Side-chain choices for a minibinder against a DUF3168 protein

The target is a DUF3168 domain-containing protein from Hyphomicrobiales, and the sequence used here may be just one domain of it. The site is a group of strands and their neighbouring loops, with a mix of hydrophobic, polar and charged side chains.

Target sequence: MASAGFALQKALFSKLTADAGVTAVLGGARIYDDVPNRAEFPYLTFGQTTERDWSTGSEPGHEHIFTLHVWSRARGRKEADDVMSATAAALHDQALTLDGHRLVNLRHEFSDARREPDGETYHGVARYRAITEPL

The starting minibinder, 64 residues long: VSDDDDERENRRYRRAGKKIFRALARVDSEVANAFLPIFRSYGRVNEESFEVILAELVLLLAAR

The two are predicted to dock like this:
Amino acid sequence: MASAGFALQKALFSKLTADAGVTAVLGGARIYDDVPNRAEFPYLTFGQTTERDWSTGSEPGHEHIFTLHVWSRARGRKEADDVMSATAAALHDQALTLDGHRLVNLRHEFSDARREPDGETYHGVARYRAITEPL
Amino acid sequence: VSDDDDERENRRYRRAGKKIFRALARVDSEVANAFLPIFRSYGRVNEESFEVILAELVLLLAAR
């Protein structure tokens, strides 16, 4: 059985790369755990994930807090915001198939975008929370 | 002794709140998503604060 965290990330990757809304705003399946050299903007990366026990008295479970990061070199923040909006539409309250686990709840918590110090890049951060239970 | 009783009570009510959340998530994710921040806004849960949490849940359900 895959770990809950690994099963979740695999399911997130599959969901986002198959989503027409997300791939349209990205201009392709530009979603990475390890960013390739010469990655074309915009693109989306997986950020830090925290996994904690979230069992009830009788039901095992895990809480996952994770971030997705948008990298954009468009003029202004609109592109990063559009990517984060499409991503939230694809994930918030949506079903995912996890290997060996069941997704109980997935919610978008917040998004924020800011211009990076290089003056050329907008960096969007979107935080999500998921609850899973083993099958 | 009193601190131990408070922690046992807190753990009991926190587990109950998680169970309520998971039940809500199975039936109505919108209510579950609204319930969770209310439940988590309490750093420590006792009988009185849990009663307030339940009252808030009733209001969320009634607004549906």

The binder faces the site with two helices. The first lies along the target loop that starts at W54 and reaches the strand carrying V104, while the second sits near target D93, N105 and R107. Nothing here has been assayed, so all structures and effects on binding are model predictions. Each design makes one replacement in the reference, meaning the best design so far, which is initially the starting sequence.

The first design is R22->F. In the first helix, binder R22 rests against target W54, T56, E59 and V104, hydrogen bonds to the backbone of E59 and P60, and forms salt bridges with E59 and E133. Predicted binding is reduced. The model cannot place this variant reliably, but a likely cause is that phenylalanine supplies neither the charge nor the hydrogen bond donors. R22 stays.

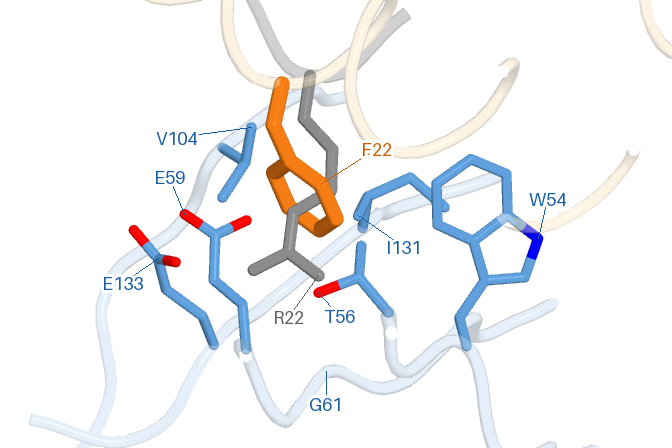
R22->F near target W54, E59, V104 and E133, with the old side chain in gray, the new one in orange and target residues in blue. These views use one predicted model apiece and draw its polar contacts as dashes; the text counts only contacts that most of the models share.

A25->W puts a large ring where a small binder alanine touches target V104. This is expected to hurt, and no dependable bound structure emerges. There is probably too little room between the helix and the strand for tryptophan.

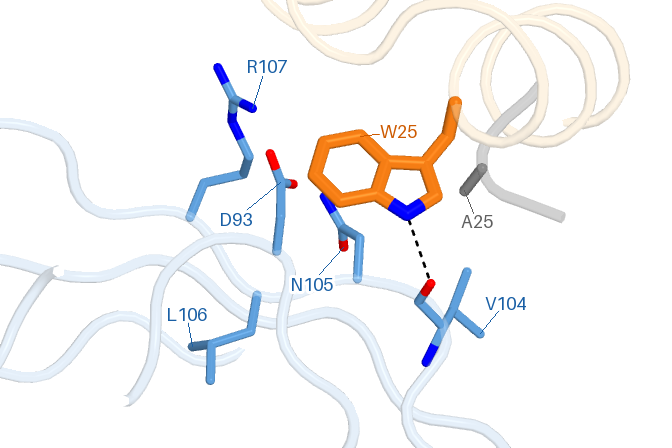
A25->W beside target V104, N105 and R107.

In the second helix, S29->K replaces a serine that hydrogen bonds to target D93. The replacement is predicted to weaken binding. Lysine near aspartate sounds reasonable, but the variant's placement is too uncertain for contacts to explain the result.

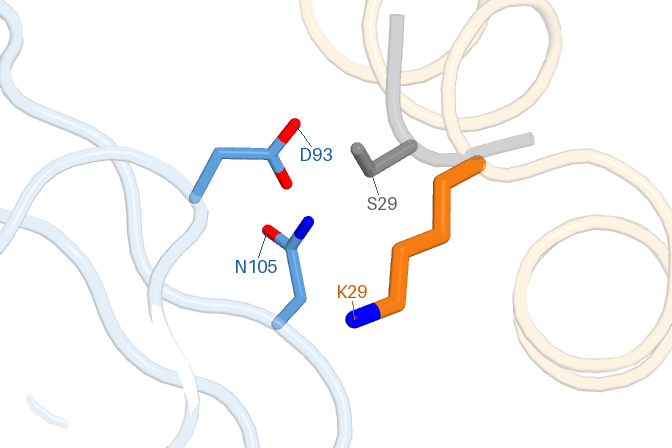
S29->K with target D93 and N105.

R15->E reverses the charge of a first-helix residue lying against target T56. Predicted binding is improved, and this design becomes the reference. E15 keeps the T56 contact and adds a hydrogen bond to the backbone of target G57. A carboxylate can accept a bond from a backbone NH, which the arginine side chain cannot, and that may explain the gain. Contacts also shift elsewhere: binder R40 settles against target R129, while binder R22, A25 and N33 loosen from target T56, V104 and D93, respectively.

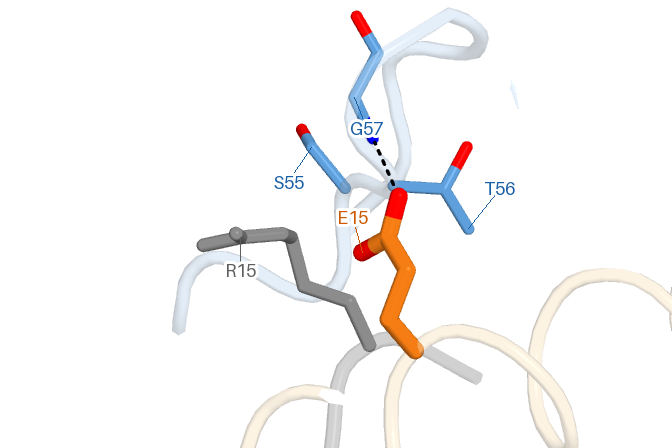
R15->E at target S55, T56 and G57.

A25->S adds a hydroxyl to the binder alanine, which now only grazes target V104. The model expects weaker binding. Serine makes the same marginal contact, although binder N33 regains its hydrogen bond to target D93. A polar group may be poorly suited beside valine, and serine also favors a helix less than alanine does.

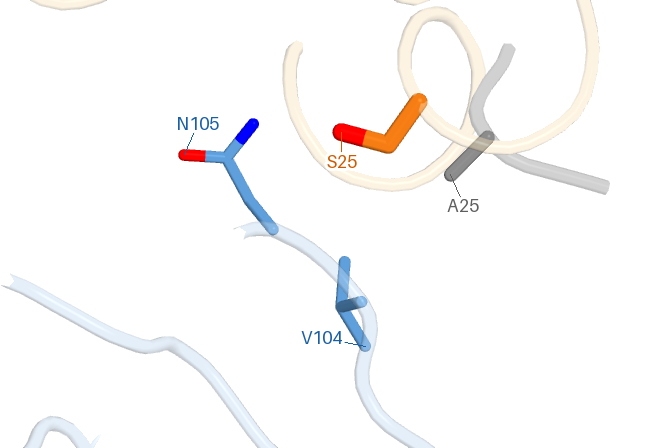
A25->S next to target V104 and N105.

F21->W enlarges a first-helix ring nestled among target W54, V104, N105 and I131. Predicted binding falls sharply, and the model finds no convincing arrangement for the complex. The larger indole presumably does not fit this patch.

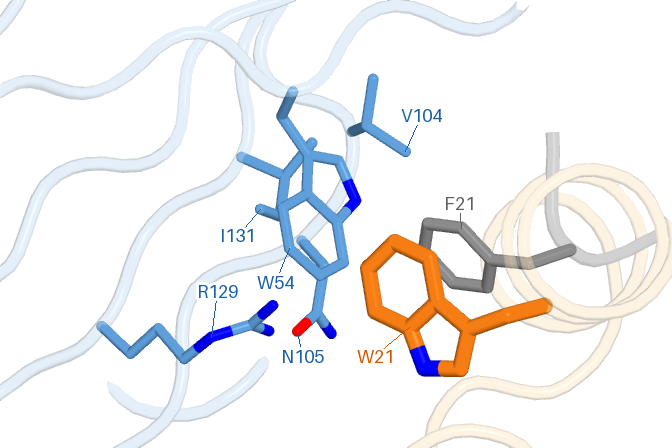
F21->W among target W54, V104, N105 and I131.

L36->N changes a second-helix leucine that, in the reference, leans on target N105 and I131. It is expected to hurt binding. The asparagine merely brushes target R129, and binder R40 loses its packing against that same residue. Giving up the leucine's nonpolar contact with the strands is the likely cost.

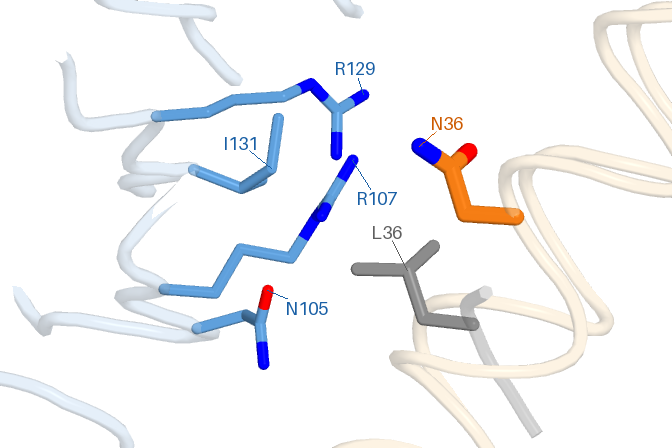
L36->N with target N105, R129 and I131.

S29->R returns to binder position 29, where the serine has no consistent target contact in the current reference. This is predicted to strengthen binding, so R29 joins E15 in the reference. The arginine hydrogen bonds to the backbone of target D93. Its reach and guanidinium group may matter more than charge alone, given the lysine result, though lysine was tried in a different background.

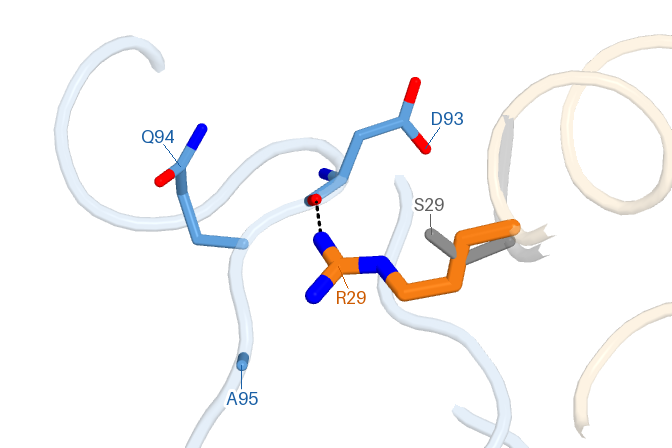
S29->R beside target D93, Q94 and A95.

R29->N then shortens the side chain making that bond to the target D93 backbone. Predicted binding is greatly reduced, and R29 is retained. N29 touches target D93 and hydrogen bonds to N105, but binder L36 comes away from target N105 and I131, and binder N33 trades packing for a hydrogen bond at D93. The new local contacts may come at the expense of how the rest of the helix sits.

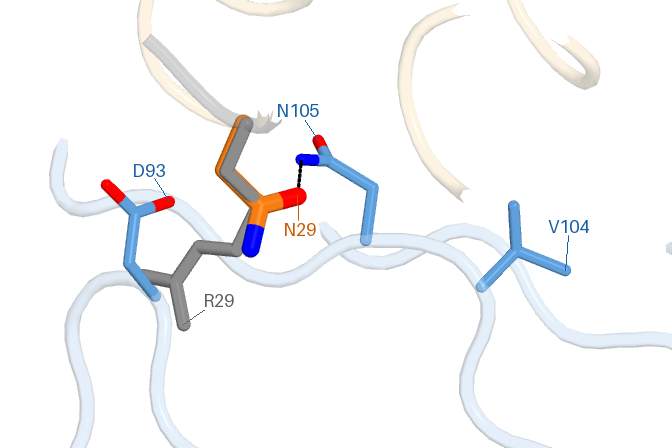
R29->N near target D93, V104 and N105, with the old binder laid onto the new pose.

F21->L puts a smaller, aliphatic side chain in place of the binder ring that contacts target W54, V104, N105 and I131. The result is a large improvement in predicted binding, and L21 is carried forward. Leucine keeps only W54 and V104, yet binder A25, R26 and R29 gain packing against target V104, R102 and A95, respectively, while R29 gives up its bond to D93. Less bulk plausibly lets the neighbouring residues settle closer, which also fits the tryptophan result.

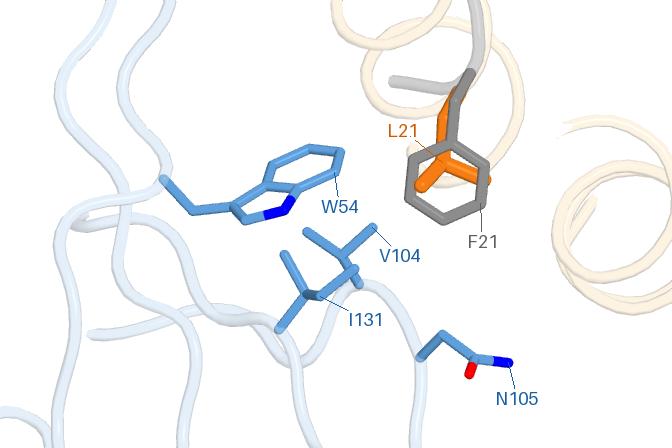
F21->L among target W54, V104, N105 and I131.

R26->D reverses a first-helix charge with mixed surroundings. The arginine forms salt bridges with target E59 and E133, but also lies against the positively charged target R102. The replacement is predicted to weaken binding severely, leaving no trustworthy model of the complex. Any relief near R102 is probably outweighed by losing the salt bridges and pointing an acid at the glutamates.

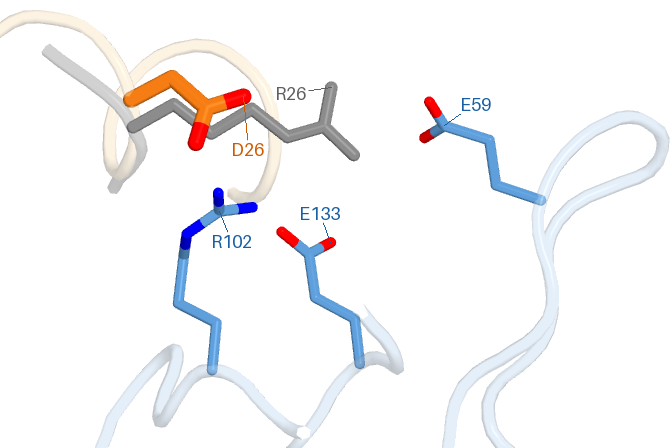
R26->D with target E59, R102 and E133, the variant laid onto the earlier design's pose.

N33->Y replaces a second-helix asparagine that touches target D93 and hydrogen bonds to its backbone and to target N105. Predicted binding drops steeply. The bound arrangement is uncertain, but tyrosine is likely too large to reproduce the bonds of a compact amide.

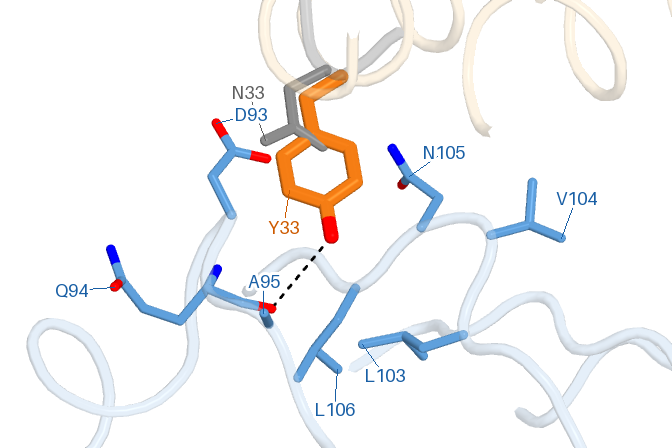
N33->Y near target D93, A95, V104 and N105.

K19->R keeps the positive charge on a first-helix residue resting against target T56. Predicted binding is essentially unchanged, and the reference keeps K19. Arginine holds the T56 contact and adds a hydrogen bond to target S58. That bond may do little more than replace one with water.

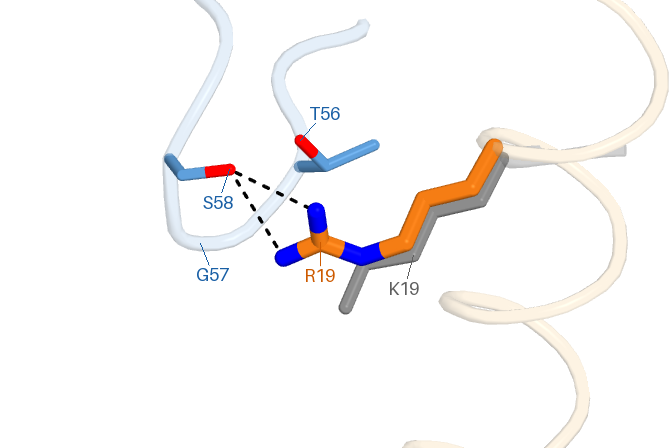
K19->R along target T56, G57 and S58.

R29->L swaps out a binder arginine that by now lies against target A95 and hydrogen bonds to the backbone of target L103. This is expected to hurt. Leucine preserves the A95 contact but cannot make the bond, suggesting that the arginine's polar tip contributes something its hydrocarbon stem does not.

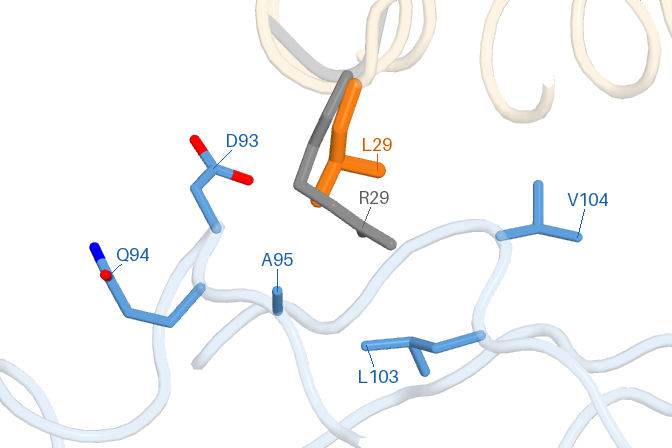
R29->L with target D93, A95 and L103.

P37->S removes a proline in the second helix that sits against target R107. The model predicts much weaker binding. Serine hardly reaches R107, though that alone seems a small change for so large an effect. Proline may also set a local helix shape that suits the site.

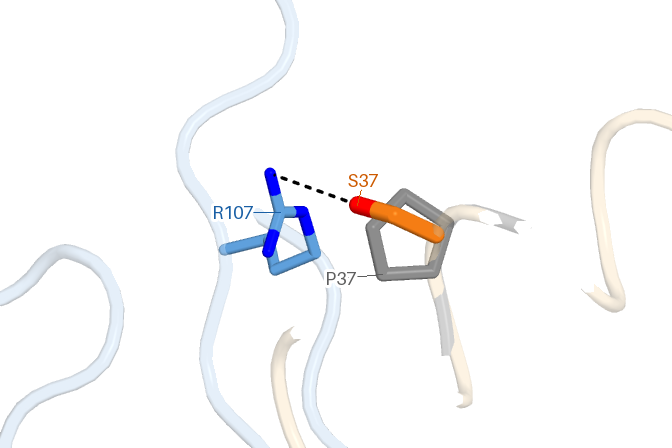
P37->S beside target R107.

E15->H replaces the binder glutamate that touches target T56 and bonds to the G57 backbone. Predicted binding is reduced, so E15 stays. Histidine still touches T56 but bonds to that residue's backbone instead, and binder R22 shifts its packing from target W54 to T56. Together with the arginine comparison, this suggests that the loop is better served by a carboxylate reaching G57.

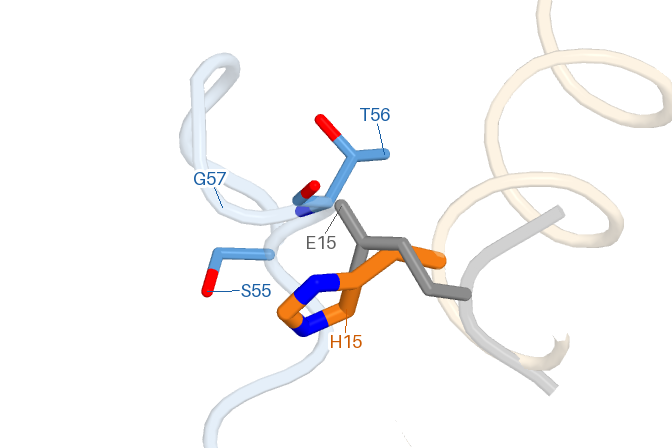
E15->H at target S55, T56 and G57.

The best design overall carries R15->E, F21->L and S29->R. Its interface is modelled with confidence, and its predicted binding is much improved over the start.

Its sequence: VSDDDDERENRRYREAGKKILRALARVDREVANAFLPIFRSYGRVNEESFEVILAELVLLLAAR

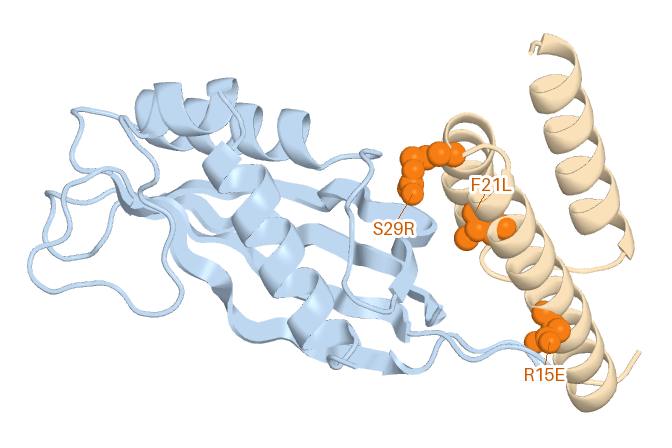
The whole final complex, with the target in pale blue, the binder in pale orange and side chains that differ from the start as orange spheres.

On the binder's first helix, the predictions favor arginines at 22 and 26 facing the acidic patch of target E59 and E133, and glutamate at 15 to meet the backbone of target G57. The hydrophobic patch at target W54 and V104 is best matched by modest side chains, with leucine at binder position 21 and alanine at 25. Position 19 takes lysine or arginine about equally well.

On the second helix, they favor arginine at 29, long enough to reach the target backbone, and a compact asparagine at 33 bonding to target D93 and N105. Leucine at 36 covers target N105 and I131, and proline at 37 meets target R107. The predictions argue against bulky aromatics at binder positions 21, 22, 25 and 33, an acid at 26, and small polar residues in place of the nonpolar ones at 25, 36 and 37. An added hydrogen bond is not enough by itself to improve predicted binding, so judge each replacement by what happens to its neighbours as well.